The target was a STAS domain-containing protein from Gammaproteobacteria.

Target sequence (residues cited without a prefix): MGNSMDPVHIEHTADTTHVALEAALGIRDARALHEKLNTVLAAATAIVIDGSRIERLDAAAMQVLAGFTRAARQRGLALTWHSPSPVLQQAARVLGLEIILEMAS

Starting antibody Fv (heavy chain H: and light chain L:, each numbered sequentially): VH: QVQLVQSGAEVKKPGASVKVSCKASGYDLFFSFIHWVRQAPGQGLEWMGETLDLFDLITYNEKFKGKATMTRDTSTSTAYMELSSLRSEDTAVYYCTIDSVTSYAFKYWGQGTLVTVSS VL: DIVMTQTPLSLSVTPGQPASISCRSSQSLLYSNGYNYLEWYLQKPGQSPKLLIYKASSRASGVPDRFSGSGSGTDFTLKISRVEAEDVGVYYCFQTLQLPNTFGQGTKLEIK

Backbone model:
């Protein structure tokens, strides 16, 4: 299962970077998630995050995502969520992170 | 029971350098922005910059670029700010403050470190 | 850089009376998520700054309800419904929308 070790898939287009999150994100994925998302910040393009596949995530994964969205905002990078899953939305709401993750609108 | 404890006051001559420390307890620094804020005597607050280990980010206010160097030692939960080529206008209280990637504002502040630069 | 301008710079208030402090930013602090990235801090004499308000209008934990923040975009107000002796100090507005983050000049509040 080569795909199971990669918690995120990244595709760069001319003006936009697409970030597809896998179904389970946790502490064991934090390093890979950190490394992949750091490359997205370095690309300095508009960002579209696809959260539609998320079925499970823990607090560490949520913190990585929160740091990512804040870093993107502070650098003026437009960030849009595409289809955050009900699980992801519920986790963000329970943890009070909807604003930080830019999912409140 | 989050606590930020800074190193003690320093008196330096012009041209010297100083390294201010800020030790955090009760908080996970890896997921935290550490900010440095300056306040010259009788003056307002100035944001100097921030660090975040999560993405290896260091961002300086341009005014302090080349003057300040911000580093961290996560193993000891300590942030550092070094000021080089000190001048009398660098006399100020220097604060560290912290927020997590999941917070909105600077809830926790160090007690401040007075750096005095005099001939 | 976003310039933050406070008025007045000094305020003298009789205990029990209201106080109001204005903060204007050179650019809108309203982000696309509908929130204003504006905070208020109080620095009491001899102390570190303390958070009062974040997101323009949300009181920080432990802050008395006589403190309220309002405003949006470029114009923000901190109000104290009834000033107490412990409210003496310098009040700062602060923006976190973009780097570098910037403070206003501060408003010194004193008791008559």
């Amino acid at each position: 299962m080569g795909n199971s070790m990669d918690p995120v898939h990244i595709e760069h287009t001319a003006d936009t970077t697409h970030v597809a999150l896998e179904a389970a994100l946790g502490i064991r994925d934090a390093r890979a998630l950190h490394e992949k998302l750091n490359t997205v910040l370095a690309a300095a393009t508009a960002i579209v995050i696809d959260g539609s596949r998320i079925e499970r995530l823990d607090a560490a994964a949520m913190q990585v995502l929160a740091g990512f969205t804040r870093a993107a905002r502070q650098r003026g990078l437009a960030l849009t969520w595409h289809s955050p899953s009900p699980v992801l939305q519920q986790a963000a709401r329970v943890l009070g992170l909807e604003i930080i993750l830019e999912m409140a609108s | 029971q989050v606590q930020l404890v800074q190193s003690g006051a320093e008196v330096k001559k012009p041209g010297a350098s100083v390294k201010v420390s800020c030790k955090a307890s009760g908080y996970d620094l890896f997921f935290s922005f550490i900010h440095w804020v300056r306040q010259a005597p009788g003056q307002g607050l100035e944001w100097m910059g921030e660090t975040l280990d999560l993405f290896d980010l260091i961002t300086y206010n341009e005014k302090f670029k080349g003057k300040a160097t911000m580093t961290r030692d996560t193993s000891t939960s300590t942030a550092y700010m070094e000021l080089s080529s000190l001048r009398s206008e660098d006399t100020a209280v220097y604060y560290c403050t912290i927020d997590s990637v999941t917070s909105y504002a600077f809830k926790y502040w160090g007690q401040g470190t007075l750096v005095t630069v005099s001939s | 850089d976003i310039v933050m301008t406070q008025t007045p710079l000094s305020l003298s208030v009789t205990p029990g009376q209201p106080a109001s402090i204005s903060c204007r930013s050179s650019q809108s602090l309203l982000y696309s998520n509908g929130y204003n990235y504006l905070e208020w801090y109080l620095q009491k004499p001899g102390q570190s700054p303390k958070l009062l308000i974040y997101k323009a209008s949300s009181r920080a934990s432990g802050v008395p309800d006589r403190f309220s923040g309002s405003g949006s975009g470029t114009d923000f107000t901190l109000k104290i419904s009834r000033v107490e002796a412990e409210d003496v100090g310098v009040y700062y507005c602060f923006q976190t929308l973009q780097l570098p983050n910037t403070f206003g000049q501060g408003t010194k509040l004193e008791i008559k």

All structures and outcomes here were computed from predicted complexes and their interfaces, not measured.

With H:Asp99→Glu + L:Thr96→Asp, the modelled interaction got stronger. In CDR-H3, the longer glutamate kept the salt bridge to Arg70 and also lay against that residue. In CDR-L3, the new aspartate preserved a backbone hydrogen bond with Arg73 while adding a salt bridge to Arg70 and a hydrogen bond to Gln74. Extra negative charge plausibly suited this arginine-rich helix, and the variant became the current lead.

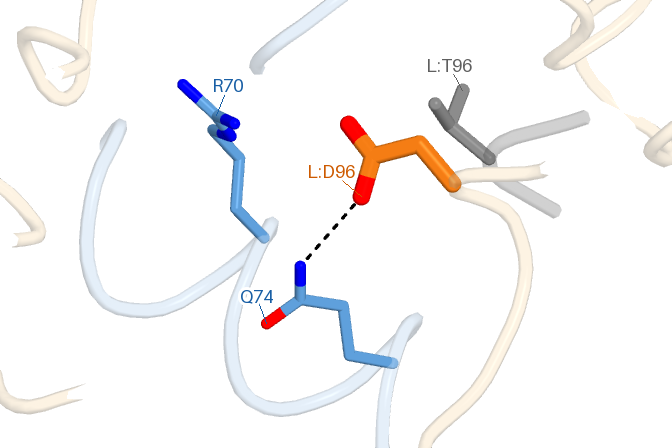
L:Thr96→Asp beside Arg70 and Gln74, with the old side chain gray, the new one orange and target residues blue. Each close-up shows one of several predicted models, with close polar atoms joined by dashes; the text counts only contacts that most of the models share.

H:Leu29→Phe + H:Phe106→Pro + L:Asp96→Thr + L:Leu99→Pro left the predicted interaction about unchanged. Neither heavy-chain position touched the target consistently. L:Thr96 gave up the links to Arg70 and Gln74 but hydrogen-bonded to Arg73, while L:Pro99, lacking an amide hydrogen, lost the backbone bond to Gln74. The antibody shifted, and new contacts, including H:Phe33 against Ala71, may have compensated. The current lead stayed.

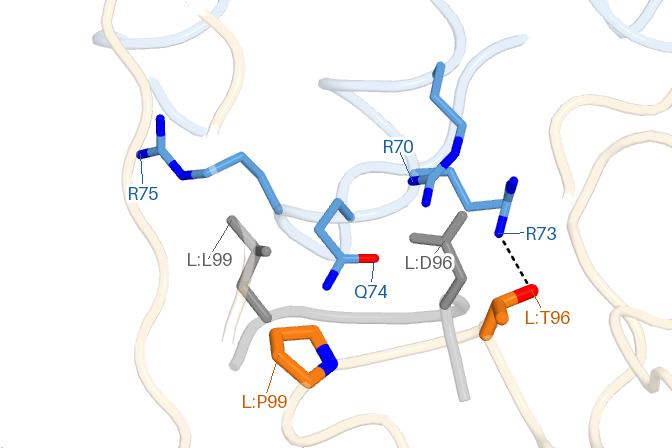
L:Asp96→Thr and L:Leu99→Pro with Arg70, Arg73, Gln74 and Arg75.

The variant H:Leu29→Phe + H:Phe31→Val + H:Leu52→Ser + L:Tyr35→Val was expected to be a stronger binder. In CDR-H1, the smaller H:Val31 still met Gln63, whereas L:Val35 in CDR-L1 only grazed Ile99. H:Phe29 and H:Ser52, like their predecessors, made no lasting contact. Elsewhere, H:Glu50 gained a salt bridge to Arg70 and L:Asn33 settled against Ile99, so the benefit may have been indirect. All four replacements entered the current lead.

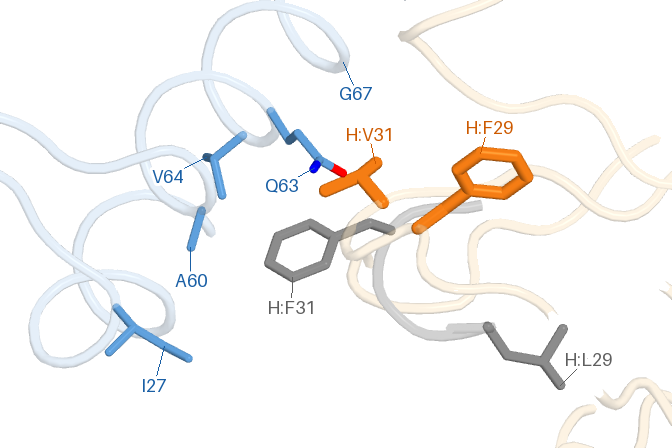
H:Phe31→Val and H:Leu29→Phe with Ile27, Ala60, Gln63, Val64 and Gly67.

H:Phe33→Tyr + L:Val35→Tyr + L:Asp96→Thr was predicted to be severely damaging. H:Tyr33 stayed against Arg70 and added a hydrogen bond to the Gly67 backbone, and L:Tyr35 restored contact with Ile99. However, L:Thr96 kept only backbone bonds, losing a hydrogen bond to Gln74, and L:Tyr37 lost its bond to Arg73. Those losses may have contributed, but the contacts did not explain so large a drop.

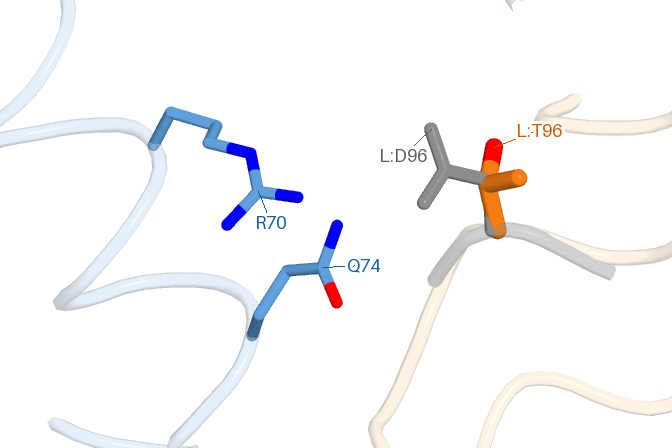
L:Asp96→Thr beside Arg70 and Gln74.

H:Val31→Asp + L:Leu97→Tyr + L:Gln98→Asn + L:Asn101→Tyr was expected to hurt badly, and the complex could not be modelled reliably. In the current lead, H:Val31 had rested on Gln63, L:Leu97 had held Arg73, L:Gln98 had brushed Gln74 and L:Asn101 had hydrogen-bonded to it. Without a trustworthy new arrangement, the cause remained open.

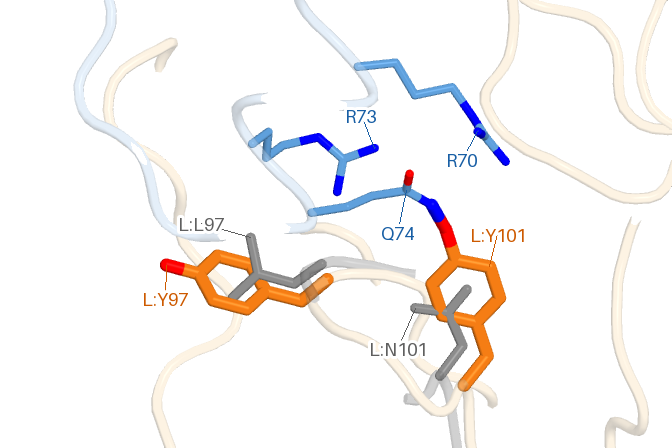
L:Leu97→Tyr and L:Asn101→Tyr with Arg70, Arg73 and Gln74.

The modelled interaction got weaker with H:Phe29→Thr + H:Phe55→Gln + H:Val101→Asn. In CDR-H2, H:Phe55 had covered Gly67, but glutamine found no consistent partner. In CDR-H3, H:Val101 had sat against Gln63 and Ala66, while asparagine only skimmed Gln63, as did H:Thr29. Glycine and alanine leave a shallow, nonpolar patch on a helix, which polar amides probably covered poorly.

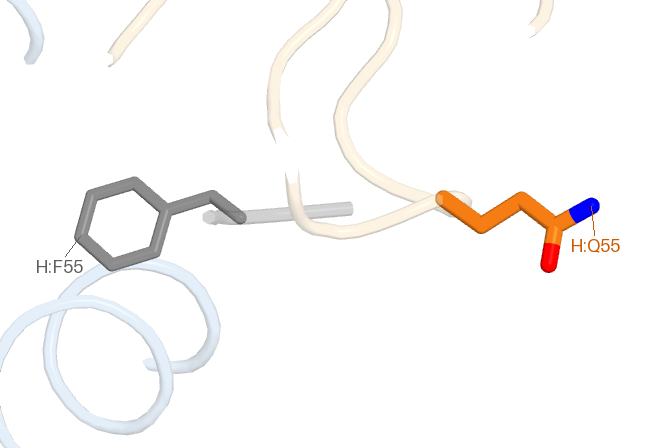
H:Phe55→Gln, with the old binder overlaid on the new pose and no target residue near enough to draw.

H:Phe30→Tyr + H:Val101→Leu + L:Tyr37→Lys gave what was expected to be a much weaker binder. H:Tyr30 reached beyond Ala30 to Arg31 and His34, and H:Leu101 traded Ala66 for Ala59 as the antibody moved. In CDR-L1, L:Tyr37 had both lain against Arg73 and hydrogen-bonded to it. Lysine did neither, and L:Tyr31 also lost Arg73 and Glu102. Placing a positive charge near an arginine may have helped dislodge the light chain.

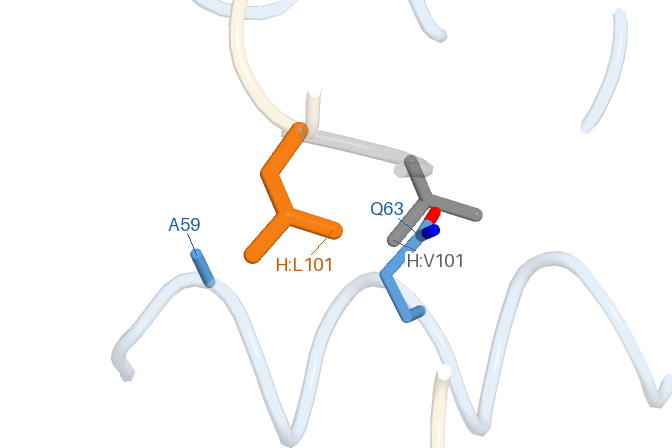
H:Val101→Leu with Ala59 and Gln63, the old binder overlaid on the new pose.

H:Phe29→Leu + H:Phe30→Leu + H:Phe33→Trp + H:Tyr104→Glu was predicted to be tolerated, with no clear gain. H:Leu29 remained out of contact, H:Leu30 met Ala60 instead of Ala30, and the broader H:Trp33 spanned Gly67 as well as Arg70. H:Glu104 leaned on Ile100, which tyrosine had scarcely reached. Keeping the CDR-H1 residues hydrophobic probably preserved their role. The current lead was retained.

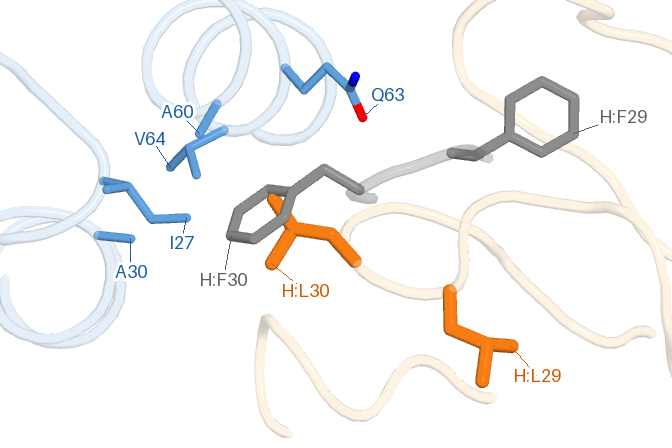
H:Phe30→Leu and H:Phe29→Leu with Ile27, Ala30, Ala60, Gln63 and Val64.

After H:Glu50→Gln + H:Glu99→Trp + L:Asp96→Gln, the modelled interaction got far weaker. Both heavy-chain salt bridges to Arg70 vanished: H:Gln50 hardly reached it, and H:Trp99 merely lay against it. L:Gln96 kept its backbone bonds, but Gln74 lost hydrogen bonds with this position, L:Leu99 and L:Asn101. Removing three acids together probably left Arg70 without charge compensation, although their individual shares were unknown.

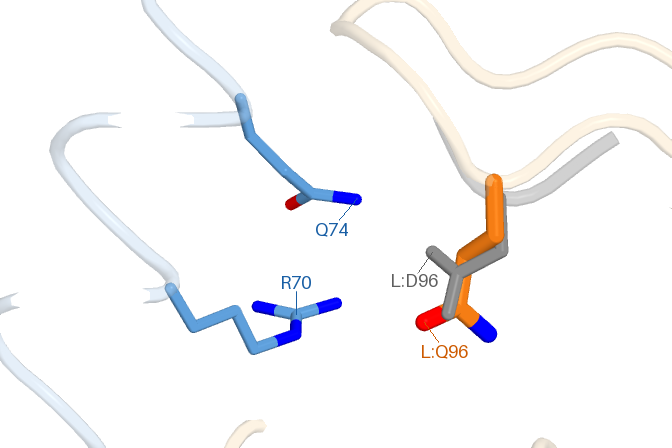
L:Asp96→Gln beside Arg70 and Gln74.

H:Leu54→Ile + H:Ile58→Ala + L:Leu99→Ala was predicted to be advantageous. In CDR-H2, H:Ile54 kept Val64 and added both close contact and a backbone hydrogen bond with His34, while H:58 stayed off the target. L:Ala99 retained leucine's hold on Gln74, much of it through the backbone. H:His35 gained a hydrogen bond to Arg70, and H:Glu50 gained one to Gln74 as L:Asp96 let go of it. Perhaps the smaller alanine made room for this rearrangement. This variant became the current lead.

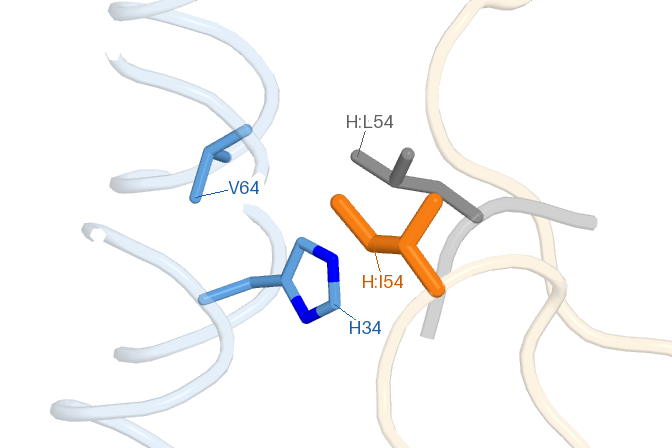
H:Leu54→Ile beside His34 and Val64.

A much weaker binder was expected from H:Phe33→Gln + H:Phe55→His + L:Asp96→Gln. H:Phe55 had fitted between two helices, touching His34, Asn38, Gly67 and Phe68. The more polar histidine kept Asn38 and made a backbone bond with His34, but abandoned Gly67 and Phe68. H:Gln33 also lost Gly67, while L:Gln96 kept its backbone bond with Arg73. Uncovering the nonpolar patch was a likely cost, alongside lost hydrogen bonds to Gln63 and Arg70.

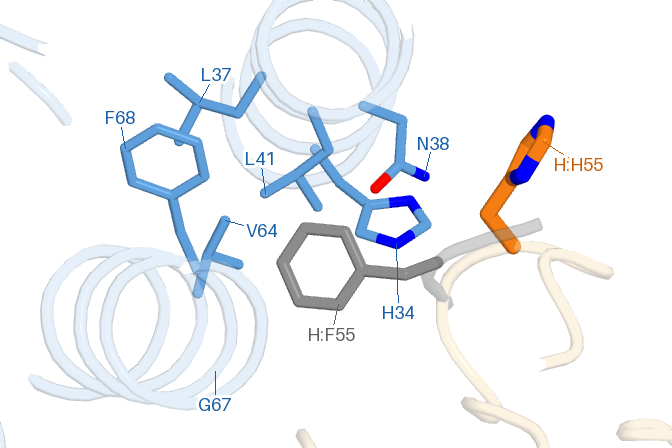
H:Phe55→His among His34, Leu37, Asn38, Leu41, Val64, Gly67 and Phe68.

H:Ile54→Leu + L:Tyr31→Val was expected to hurt. H:Leu54 held on to His34 but lost Val64. In CDR-L1, L:Tyr31 had rested against Arg73 and Glu102 and hydrogen-bonded to the latter, whereas the short valine only brushed Glu102. Either loss of surface contact could have accounted for the decline.

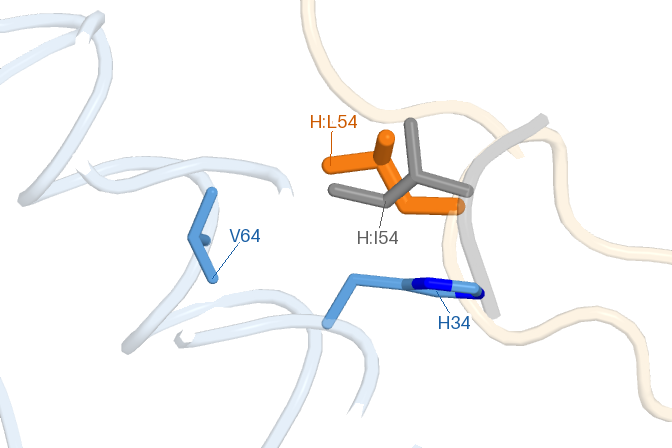
H:Ile54→Leu beside His34 and Val64.

The modelled interaction weakened sharply with H:Phe30→Asp + H:Phe33→Trp + H:Val101→Thr + L:Tyr37→Ile. H:Phe30 had covered Ile27, Ala30, Ala60, Gln63 and Val64, a mostly nonpolar surface ill suited to aspartate, which just grazed Gln63. H:Thr101 lost Gln63 and Ala66, and L:Ile37 nearly released Arg73. H:Trp33 kept phenylalanine's partners and had been tolerated earlier, making the other replacements likelier causes.

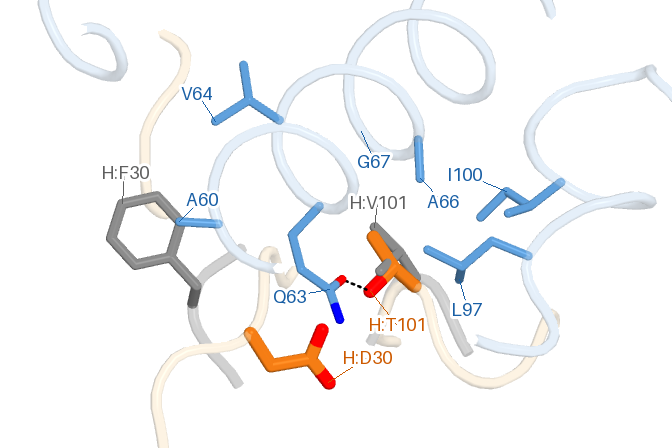
H:Val101→Thr and H:Phe30→Asp with Ala60, Gln63, Val64, Ala66, Gly67, Leu97 and Ile100.

H:Val101→Met + L:Tyr31→Phe made no appreciable difference to predicted binding. The flexible, nonpolar methionine kept Ala66 and Ile100 and exchanged Gln63 for Gly67. L:Phe31 lost the hydrogen bond to Glu102 but still lay against it and Arg73, suggesting that the ring mattered more than its hydroxyl. Neither replacement was carried forward.

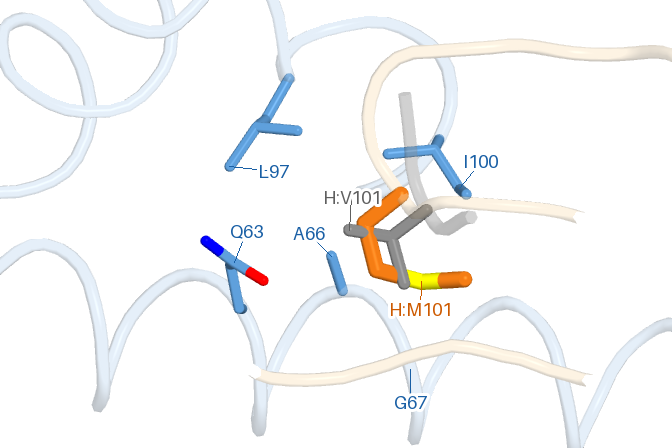
H:Val101→Met with Gln63, Ala66, Gly67, Leu97 and Ile100.

The pair H:Tyr104→Asp + L:Tyr31→His was predicted to be tolerated, leaving the current lead in place. H:Asp104 gave up contact with Ile99, and H:Leu57 slipped off Leu41, at little apparent cost. Like phenylalanine, L:His31 stayed against Arg73 and Glu102 without the hydrogen bond, again pointing to a flat ring as the useful feature.

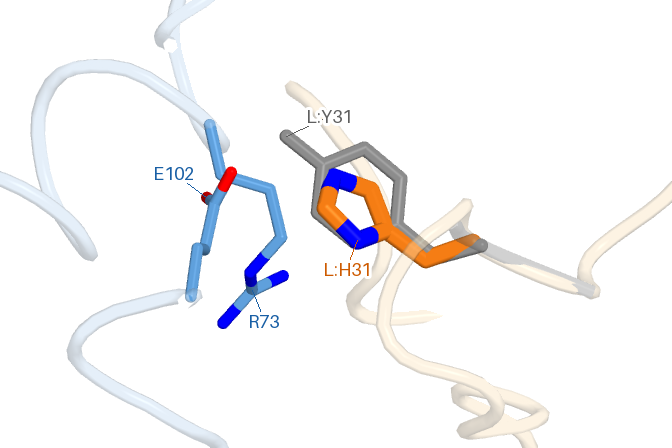
L:Tyr31→His beside Arg73 and Glu102.

With H:Phe30→Ile + H:Leu57→Ala + L:Tyr37→His + L:Leu97→Asp, the antibody was expected to be a weaker binder. H:Ile30 reached only Ala60 and Gln63. H:Ala57 lost Leu41 and Ala42, though it gained a backbone bond with Arg75. L:Asp97 kept its backbone bond with Arg73 but no longer lay against it, and formed no salt bridge. Since L:His37 reproduced tyrosine's contacts, reduced nonpolar coverage seemed the likelier explanation.

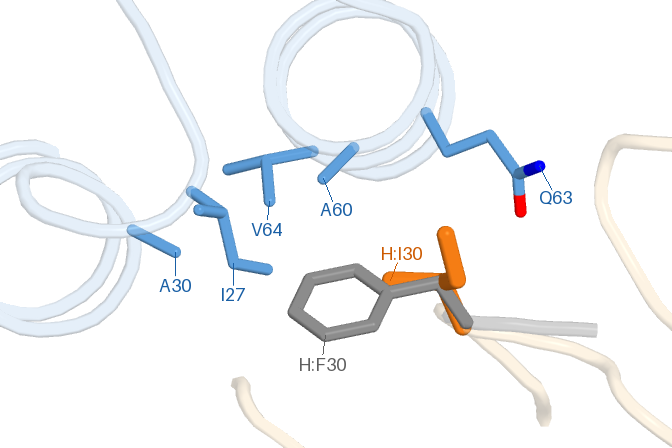
H:Phe30→Ile with Ile27, Ala30, Ala60, Gln63 and Val64.

The modelled interaction held steady with L:Leu97→Tyr + L:Gln98→Asn, which were not adopted. L:Tyr97 kept the backbone bond with Arg73 despite losing leucine's close fit, and L:Asn98 still touched Gln74. Both replacements had been in the variant that could not be modelled reliably. That cast suspicion on its other replacements, H:Val31→Asp and L:Asn101→Tyr, although the current lead had since changed.

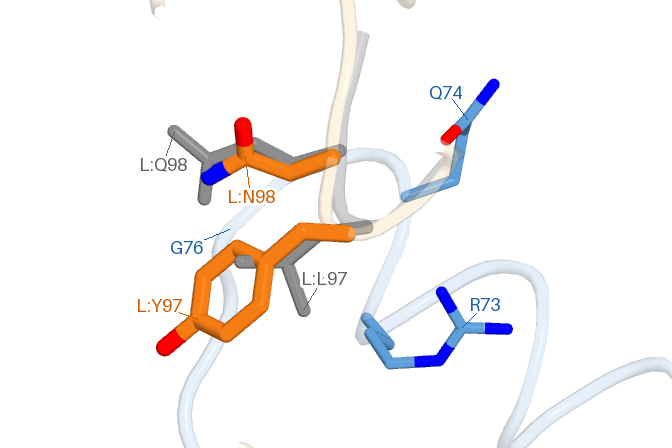
L:Gln98→Asn and L:Leu97→Tyr with Arg73, Gln74 and Gly76.

L:Tyr37→Met + L:Leu97→Ser + L:Ala99→Val was predicted to be highly damaging. L:Met37 and L:Ser97 both lost their hydrogen bonds with Arg73 and made only glancing contact with it. L:Val99 still touched Gln74 but lost the backbone bonds, and H:Glu50 also parted from Gln74. A new bond from L:Asp96 to Gln74 apparently could not offset this loosening around the end of the helix.

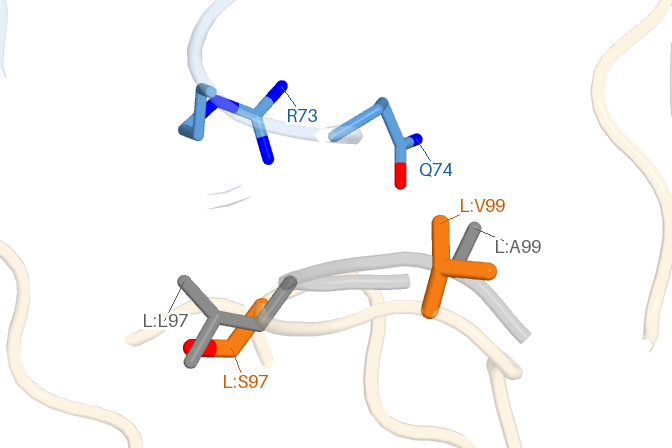
L:Ala99→Val and L:Leu97→Ser with Arg73 and Gln74.

The best design overall carried H:Leu29→Phe + H:Phe31→Val + H:Leu52→Ser + H:Leu54→Ile + H:Ile58→Ala + H:Asp99→Glu + L:Tyr35→Val + L:Thr96→Asp + L:Leu99→Ala. Its interface was modelled with confidence, and it was expected to be a much stronger binder than the starting antibody.

Final sequence: VH: QVQLVQSGAEVKKPGASVKVSCKASGYDFFVSFIHWVRQAPGQGLEWMGETSDIFDLATYNEKFKGKATMTRDTSTSTAYMELSSLRSEDTAVYYCTIESVTSYAFKYWGQGTLVTVSS VL: DIVMTQTPLSLSVTPGQPASISCRSSQSLLYSNGVNYLEWYLQKPGQSPKLLIYKASSRASGVPDRFSGSGSGTDFTLKISRVEAEDVGVYYCFQDLQAPNTFGQGTKLEIK

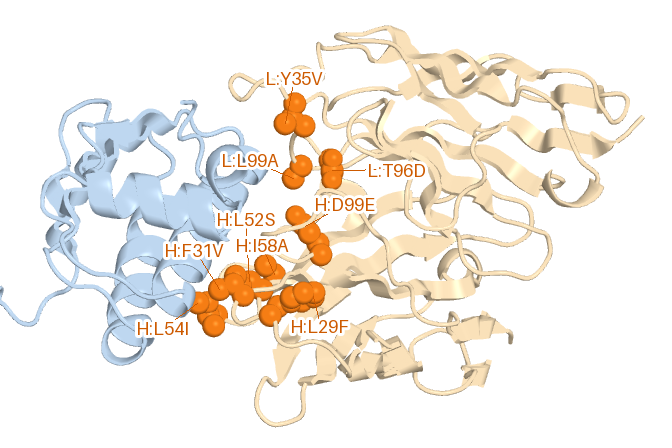
The whole final complex, with the target pale blue, the binder pale orange and side chains differing from the start shown as orange spheres.

Because replacements always came in groups, the preferences at single positions were inferences. Around Arg70, the predictions favored acids at H:50 and H:99, supported by H:His35 and H:Phe33. They also leaned toward aspartate at L:96, although its salt bridge came and went. Arg73 was best served by rings: tyrosine, phenylalanine or histidine at L:31, and a hydrogen-bonding ring at L:37, preferably tyrosine. Backbone bonds from CDR-L3 held Arg73 and Gln74, with alanine sufficient at L:99 and L:Asn101 adding a hydrogen bond.

On the neighboring helical surface, the predictions favored hydrophobic side chains: phenylalanine at H:30 over Ile27, Ala60 and Val64, isoleucine at H:54 against His34 and Val64, and phenylalanine at H:55 over Gly67 and Phe68. Valine or methionine suited H:101 beside Ala66 and Ile100, though the leucine variant fared badly. H:104 was permissive, accepting either acid.

The predictions argued against polar replacements at H:30, H:55 and H:101, against stripping the acids from around Arg70, against removing the rings beside Arg73, and against CDR-L3 changes that broke the backbone bonds to both Arg73 and Gln74.